# Design review: an antibody Fv against NinB

The target is the NinB protein from Gammaproteobacteria, or possibly one domain of it.

Target sequence: MTSQTFILPPEVADRDRIADNLRAFVMAALPGKRLKVVVQEAKKRRSDEQNRYLWGVVYPTILHSGQLDGWTAEDLHEYFLGEVFGWETVSGFGRKRMRPIRRSSGLSTTDFADYIARIQQRMAELGVYVPDPNE

Starting Fv: VH: EVQLVQSGAEVKKPGSSVKVSCKASGYSFTFYGINWVRQAPGQGLEWMGEIAAFIGAAFYAQKFQGRVTITADKSTSTAYMELSSLRSEDTAVYYCARAGVGIRYIGLLAYWGQGTTVTVSS VL: DIQMTQSPSSLSASVGDRVTITCRISENVNKKLAWYQQKPGKAPKLLIYAADKLADGVPSRFSGSGSGTDFTLTISSLQPEDFATYYCQHTWDYPATFGQGTKLEIK

Predicted structure:
């Protein structure tokens, strides 16, 4: 593990949730090693463009296709993150939950291209055309 | 239209096994899990387990761990539940049901099969 | 496992009555609670999900409420077709356990 980035948005409820995850990660990371933590202002660039495409084009196209009745854009986001990048099982007290390993919407250029290609391939199996970013 | 069609009734001897099939149609099979729920005569609903095909994993209630195997065949859109070492108290109606959307509602069951009666008698 | 306790275990009521069935849960399930109706010889039918959302095709006389660990199913004016057994179920994590059921009989 080289490094991990957490983006804390300005909204209090979202910030609180992510801060709890950050605390859990830091307390478990690299046991027995000294850790360096860097806090800085998050700059908006590629992730804004990715979000506009994903939430403005990709997920609406899939939902309006009629192939996945009852889904929301949030459901699709969670599902495809898990399908493309993997799922993990969280266990406690004899109970289990699933979640995608990747929980951030901000993806590297390479990961984003892979994500889109996998969604496009998966939806083509249902006859649904998902446009490229440049359309 | 979503449909789940189960295999027919079974009469089994104690100590044997039963395998119930659940053929799904009318939806994108690999986007949803299949749950198995049983109901003994005059008793309540008992959740047995789920095959989450999109994860490639099955989840079981502790009571059935070691005796139940839940599988899916994506090419035929069919789920299977096999229960081994049958006893008379395993006499029940066995239902398959489609899980809810994604992982938002674990075990939410809007679509049910017709049920399969399994009778275990000597 | 999350413990699910329904009250009452059975009740008798007349057509037109208002009926309330409760489900007590051993921990907070974030409103991920469903209600089902089952008639003899039939598969269960989903009535309510997410504690208070009506499933498609379910009459508006059915409603759900609650949060935290205490949830209720209400039938505002019983109809003859409502005499059945009702189950709650959490939809929070595996295993997705059911309550023991509440049998609603005609008085």
């Amino acid at each position: 593990m080289t490094s991990q980035t957490f983006i804390l948005p300005p909204e209090v409820a979202d910030r609180d949730r992510i801060a709890d995850n950050l605390r859990a990660f830091v307390m478990a990371a690299l046991p027995g090693k000294r850790l360096k933590v860097v806090v800085q202002e998050a700059k908006k660039r590629r992730s804004d463009e990715q979000n506009r495409y994903l939430w403005g084009v990709v997920y609406p196209t899939i939902l309006h296709s009629g192939q996945l009745d009852g889904w929301t854009a949030e459901d699709l986001h969670e599902y495809f993150l898990g399908e493309v990048f993997g799922w993990e099982t969280v266990s406690g007290f004899g109970r289990k939950r699933m979640r995608p390993i990747r929980r951030s919407s901000g993806l590297s250029t390479t990961d984003f291209a892979d994500y889109i290609a996998r969604i496009q391939q998966r939806m083509a199996e249902l006859g649904v055309y998902v446009p490229d970013p440049n359309e | 239209e979503v449909q789940l069609v189960q295999s027919g009734a079974e009469v089994k001897k104690p100590g044997s096994s039963v395998k119930v099939s659940c053929k799904a149609s009318g939806y994108s099979f690999t986007f949803y899990g299949i749950n198995w729920v049983r109901q003994a005569p005059g008793q309540g609903l008992e959740w047995m387990g789920e095959i989450a095909a999109f994860i490639g994993a099955a989840f079981y209630a502790q009571k059935f761990q070691g005796r139940v195997t839940i599988t899916a065949d994506k090419s035929t859109s069919t789920a299977y539940m096999e229960l081994s070492s049958l006893r008379s108290e395993d006499t029940a109606v066995y239902y398959c049901a489609r899980a809810g959307v994604g992982i938002r509602y674990i075990g939410l069951l809007a679509y049910w099969g017709q049920g399969t009666t399994v009778t275990v008698s000597s | 496992d999350i413990q699910m306790t329904q009250s009452p275990s059975s009740l008798s009521a007349s057509v037109g009555d208002r009926v309330t069935i409760t489900c007590r849960i051993s921990e907070n399930v974030n409103k991920k609670l469903a209600w089902y109706q089952q008639k003899p010889g039939k598969a269960p039918k989903l009535l309510i999900y997410a504690a208070d959302k009506l499933a498609d095709g379910v009459p508006s006389r059915f409603s759900g409420s609650g949060s935290g660990t205490d949830f209720t199913l209400t039938i505002s004016s019983l109809q003859p077709e409502d005499f059945a057994t009702y189950y709650c179920q959490h939809t929070w994590d595996y295993p997705a356990t059911f309550g023991q059921g509440t049998k609603l009989e005609i008085k």

Binder residues carry H: (heavy chain) or L: (light chain), and target residues have no prefix. Numbering is sequential along each chain.

The site spans a loop around Trp71, helices bearing Asp75, Tyr79 and Arg122, and strands carrying Trp87, Met98 and the basic stretch Arg95, Lys96 and Arg97. All structures and binding effects here are computed rather than measured. Each design mutates the baseline, the best design so far.

## 1. H:Val101Pro

H:Val101, in CDR-H3, rests against Trp71 and Asp75. In silico, proline improves affinity over the starting Fv, and this design becomes the baseline. The ring contacts Gly70 and Trp71, while L:Asp93 gains a salt bridge to Arg97. Proline may steady the loop in a suitable shape.

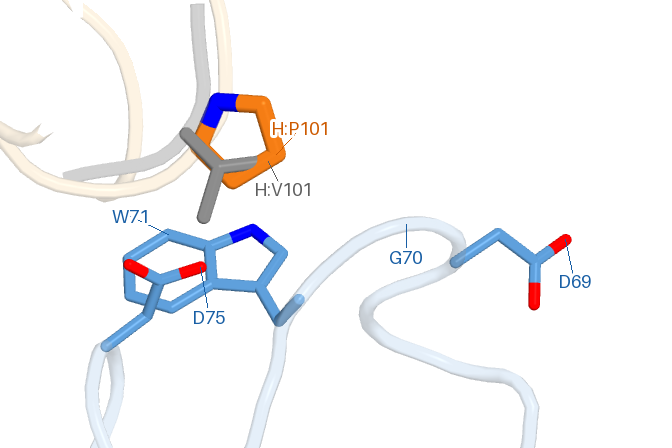
H:Val101Pro beside Gly70, Trp71 and Asp75, with the old side chain gray, the new one orange and target residues blue. The close-ups each come from a single predicted structure, whose polar contacts are dashed; the text goes by what most predictions agree on, which may be fewer bonds.

## 2. H:Ser28Pro and L:Asp93Tyr

H:Ser28 in CDR-H1 touches Leu126, and L:Asp93 in CDR-L3 forms salt bridges with Arg95 and Arg97. Predicted binding strength is higher than the baseline's, so both mutations are kept.

Proline retains the Leu126 contact, tyrosine lies against both arginines, and H:Ile103 and L:Trp92 gain backbone hydrogen bonds to Arg97. Aromatic packing may repay the lost salt bridges, though neither mutation is tested alone.

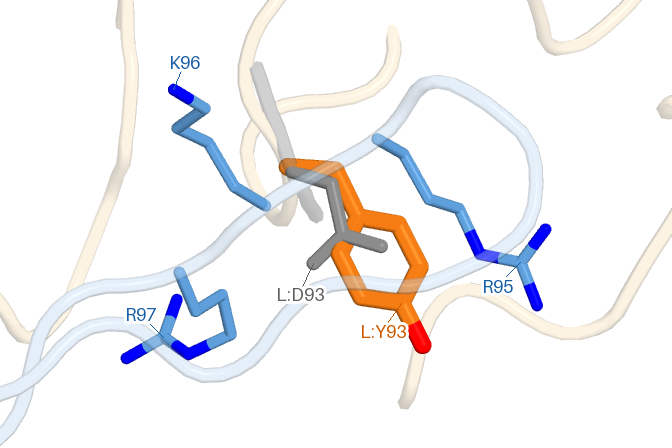
L:Asp93Tyr with Arg95, Lys96 and Arg97.

## 3. L:Pro95Gln

L:Pro95, in CDR-L3, only grazes Gly94. The modelled interface with glutamine is worse than the baseline's. Glutamine merely brushes Gly94 and Arg95, and both backbone hydrogen bonds to Arg97 disappear. Proline probably serves by shaping the loop.

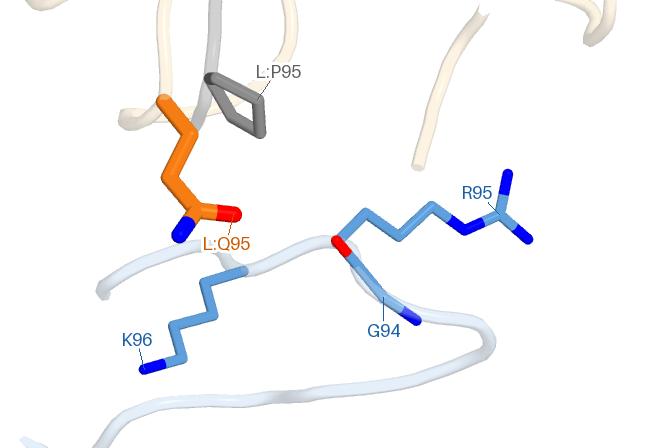
L:Pro95Gln near Gly94, Arg95 and Lys96.

## 4. L:Trp92Tyr

L:Trp92, in CDR-L3, lies against Arg97 and hydrogen-bonds to it through the backbone. Predicted binding is roughly a tie, and the baseline stands. Tyrosine preserves both contacts, which may explain the tolerance, although H:Ile103 loses its bond to Arg97 and L:Lys32 brings a like charge close to that arginine.

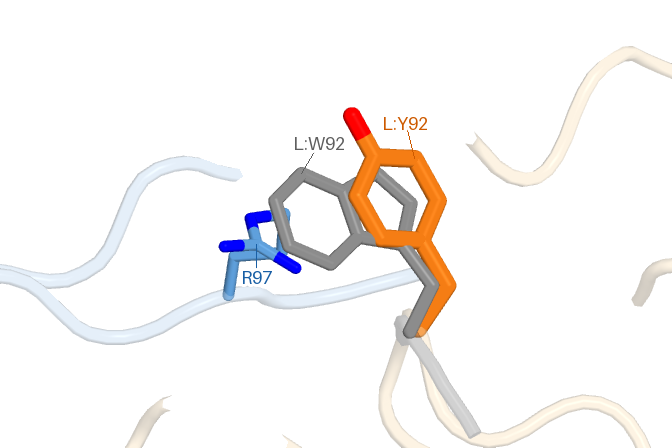
L:Trp92Tyr beside Arg97.

## 5. L:Trp92Glu

The same tryptophan against Arg97 now becomes glutamate. The mutation is computed to be about binding-neutral and is not adopted. Glutamate scarcely reaches Arg97 and forms no salt bridge, so the aromatic ring appears dispensable.

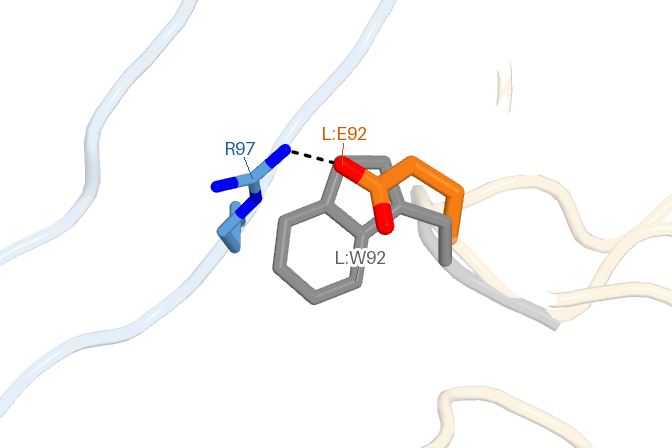
L:Trp92Glu beside Arg97.

## 6. H:Tyr32Pro and H:Arg104Ser

H:Tyr32 in CDR-H1 contacts and hydrogen-bonds to Trp71. H:Arg104 in CDR-H3 bonds to the Gly70 backbone and pairs with Asp75. This design is predicted to engage NinB far less tightly than the baseline.

Its placement is too uncertain to read contacts from. Removing two polar anchors around one target loop is a plausible cause, and proline may also distort CDR-H1.

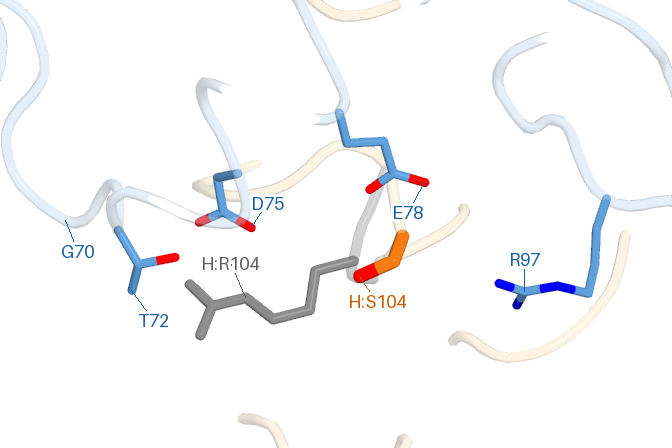
H:Arg104Ser with Gly70, Thr72, Asp75 and Glu78.

## 7. H:Ile103Leu and H:Arg104Ile

H:Ile103 touches Glu78 and Trp87 and bonds through its backbone to Arg97, while H:Arg104 holds Gly70 and Asp75. In silico, affinity declines relative to the baseline.

Leucine keeps the backbone bond and meets Trp87 and Met98, but H:Ile104 makes only glancing contacts. Losing arginine's salt bridge and hydrogen bond could explain the decline, though the two mutations are not separated.

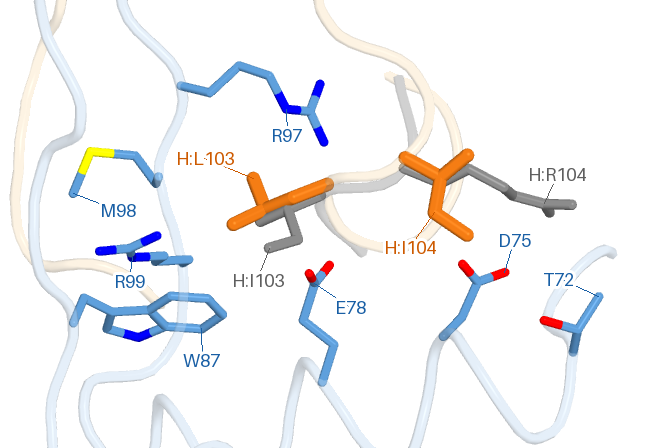
H:Ile103Leu and H:Arg104Ile among Asp75, Glu78, Trp87, Arg97 and Met98.

## 8. H:Phe54Ala and H:Ile55Ala

In CDR-H2, H:Phe54 contacts Tyr79 and Trp87, and H:Ile55 contacts Trp87 and Met98. Modelled binding strength is higher than the baseline's, and both alanines carry forward.

H:Ala54 sits against Trp87 and Met98, and the H:Ala55 backbone hydrogen-bonds to Glu83. H:Pro28 now reaches Gln67 and Leu68, and H:Thr30 adds a backbone bond to Arg122. Less bulk may let both loops settle closer.

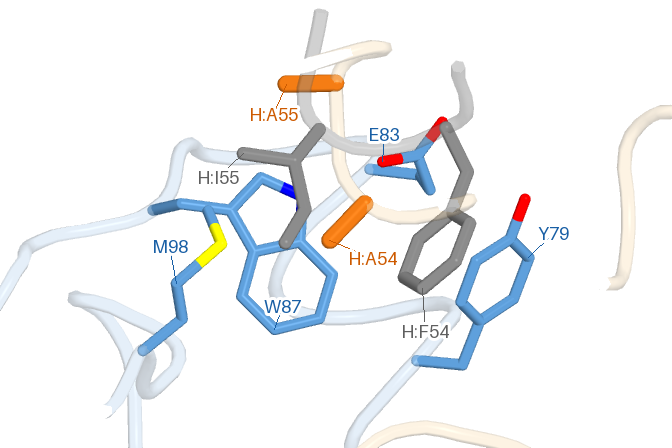
H:Phe54Ala and H:Ile55Ala with Tyr79, Glu83, Trp87 and Met98.

## 9. H:Pro101Tyr and H:Ile103Asp

H:Pro101 meets Gly70 and Trp71, while H:Ile103 meets Glu78, Trp87 and Arg97. The predicted interface is worse than the baseline's.

Tyrosine packs broadly and hydrogen-bonds to Glu78 and the Tyr79 backbone. Aspartate makes only a backbone bond to Arg95, and the H:Thr30 backbone bond to Arg122 goes. Replacing nonpolar packing near Glu78 with an acid may outweigh whatever tyrosine adds.

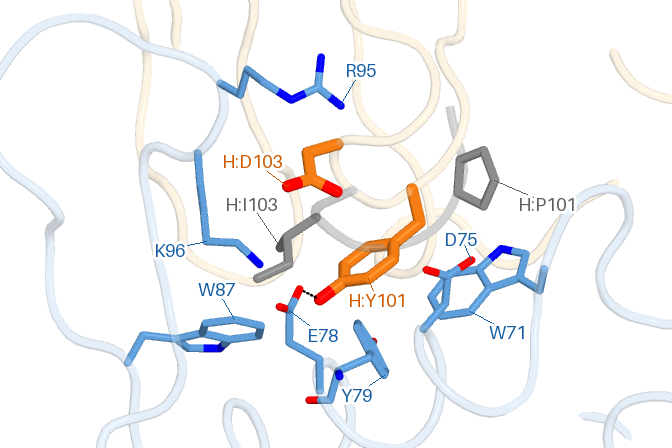
H:Pro101Tyr and H:Ile103Asp among Trp71, Glu78, Tyr79, Trp87 and Arg95.

## 10. H:Phe31Gln and H:Ala53Trp

H:Phe31 in CDR-H1 nestles among Leu68, Trp71, Tyr79, Phe80, Arg122, Met123 and Leu126. H:Ala53 in CDR-H2 skims Tyr79 and Glu83. Predicted binding gives a large advantage to the baseline.

Glutamine hydrogen-bonds to Tyr79 but otherwise retains only Leu68, and tryptophan hardly contacts Glu83. Emptying a largely hydrophobic pocket is probably costly, and the added bulk may contribute.

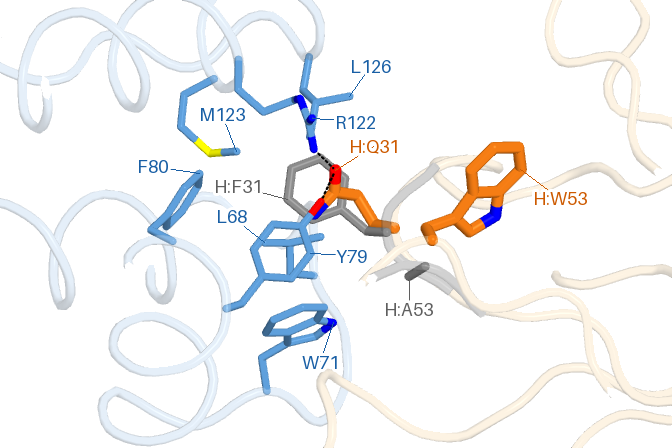
H:Phe31Gln and H:Ala53Trp with Leu68, Trp71, Tyr79, Phe80 and Leu126.

## 11. L:Tyr93Arg

L:Tyr93 lies along Arg95 and Arg97. Applied to the baseline, arginine is predicted to disfavor binding. It contacts Arg95 and bonds to the Gly94 backbone but leaves Arg97, and H:Thr30, H:Tyr32 and H:Ile103 lose hydrogen bonds. Another positive charge probably suits this basic stretch poorly.

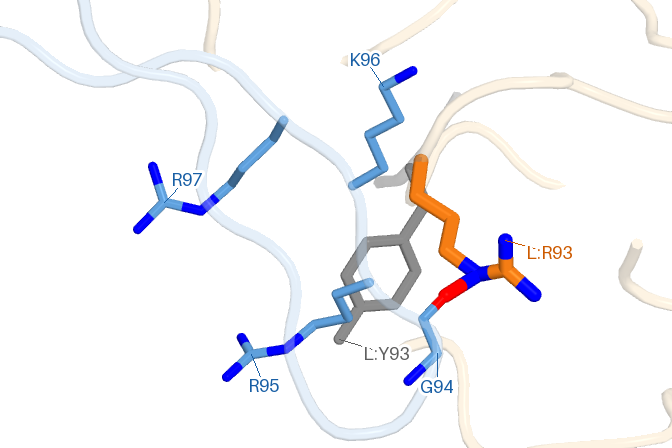
L:Tyr93Arg beside Gly94, Arg95, Lys96 and Arg97.

## 12. H:Pro101Val and L:Tyr94His

H:Pro101 touches Gly70 and Trp71. L:Tyr94, in CDR-L3, rests on Lys96, and their backbones share a hydrogen bond. This design is expected to bind far less tightly than the baseline.

Valine keeps proline's contacts and adds Asp75, while histidine keeps the backbone bond but loses the packing. CDR-H1 also sheds contacts. Design 1 already favors proline over valine, so both mutations may contribute.

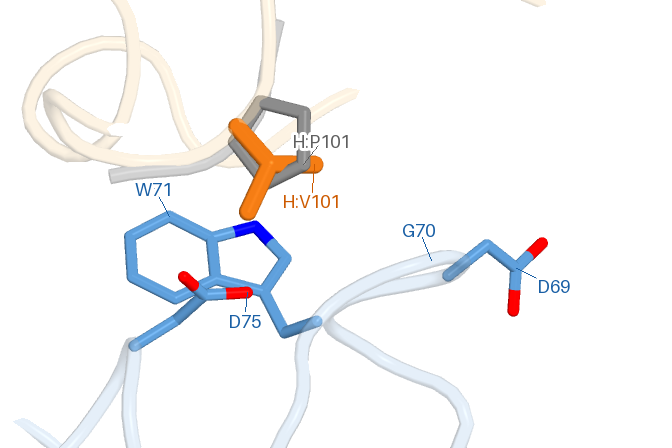
H:Pro101Val beside Gly70, Trp71 and Asp75.

## 13. H:Gly102Trp

H:Gly102, in CDR-H3, just brushes Trp71. In silico, affinity falls sharply relative to the baseline. Tryptophan reaches Trp87 and Met98, but H:Ala54 loses Trp87, H:Phe31 loses Met123, and H:Thr30 loses its backbone bond to Arg122. The ring may displace its neighbors, or the loop may need glycine's flexibility.

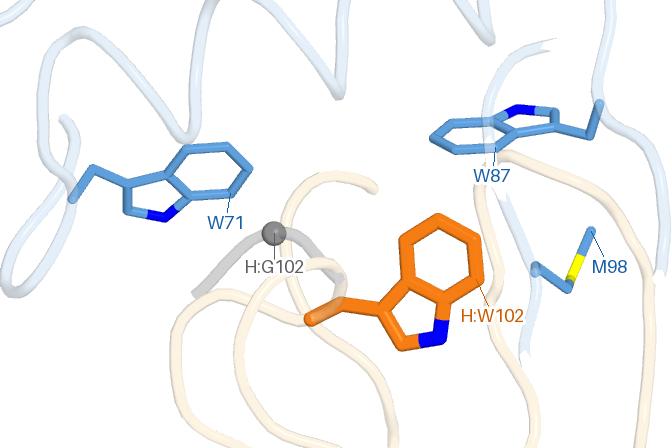
H:Gly102Trp with Trp71, Trp87 and Met98.

## 14. H:Ala54Leu and L:Tyr94Asp

H:Ala54 touches Trp87 and Met98, and L:Tyr94 holds Lys96. Predicted binding strength is far lower than the baseline's.

Leucine contacts Tyr79, Glu83 and Trp87. Aspartate forms a salt bridge with Arg95 but abandons Lys96, backbone bond included, and CDR-H1 loses contacts. Renewed bulk in CDR-H2 and the broken backbone pairing may both unseat the binder.

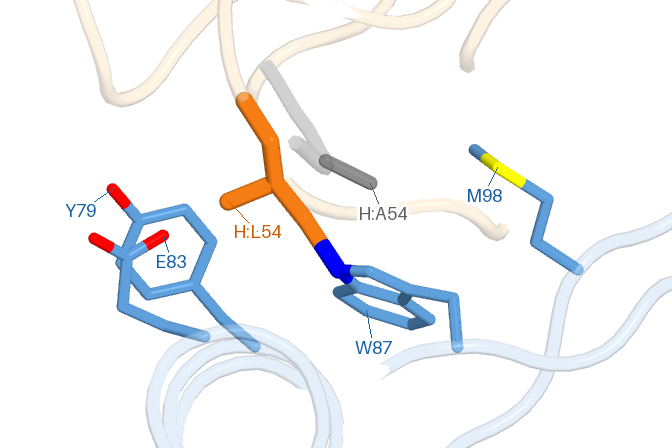
H:Ala54Leu among Tyr79, Glu83, Trp87 and Met98.

## 15. H:Gly102Gln and L:Tyr94Lys

H:Gly102 grazes Trp71, while L:Tyr94 pairs with Lys96. The computed interface is far worse than the baseline's.

Both new residues make only marginal contact, the Lys96 backbone bond disappears, and H:Ala54 leaves Trp87 and Met98. Crowding in CDR-H3 and repulsion between lysine and the basic strand are both plausible causes.

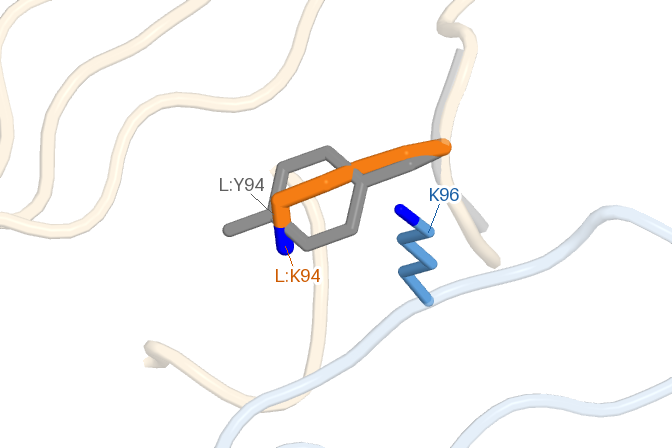
L:Tyr94Lys beside Lys96, with the old binder laid onto the new pose.

## The final design and what NinB wants

Design 8 is the best overall and is predicted to bind far better than the starting Fv. It carries H:Ser28Pro, H:Phe54Ala, H:Ile55Ala, H:Val101Pro and L:Asp93Tyr.

Final sequence: VH: EVQLVQSGAEVKKPGSSVKVSCKASGYPFTFYGINWVRQAPGQGLEWMGEIAAAAGAAFYAQKFQGRVTITADKSTSTAYMELSSLRSEDTAVYYCARAGPGIRYIGLLAYWGQGTTVTVSS VL: DIQMTQSPSSLSASVGDRVTITCRISENVNKKLAWYQQKPGKAPKLLIYAADKLADGVPSRFSGSGSGTDFTLTISSLQPEDFATYYCQHTWYYPATFGQGTKLEIK

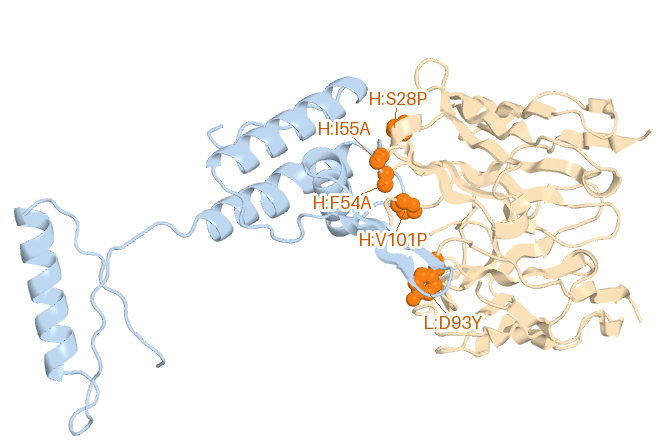
The final complex, with NinB pale blue, the binder pale orange and side chains that differ from the start as orange spheres.

On the target's loop and helices, the predictions favor an aromatic H:Phe31 in the hydrophobic pocket, H:Tyr32 and H:Pro101 against Trp71, and a positive H:Arg104 at Asp75. Near Trp87 and Met98, they favor small side chains at H:54 and H:55, glycine at H:102 and a nonpolar H:103. Along the basic strand, they favor tyrosines at L:93 and L:94, backbone pairing with Lys96, and proline at L:95, whereas L:92 tolerates tyrosine or glutamate.

They disfavor bulk at H:54 or H:102, a positive charge at L:93, and either charge at L:94. Many of these preferences rest on paired mutations, and the most direct evidence concerns H:101, H:102, L:92, L:93 and L:95.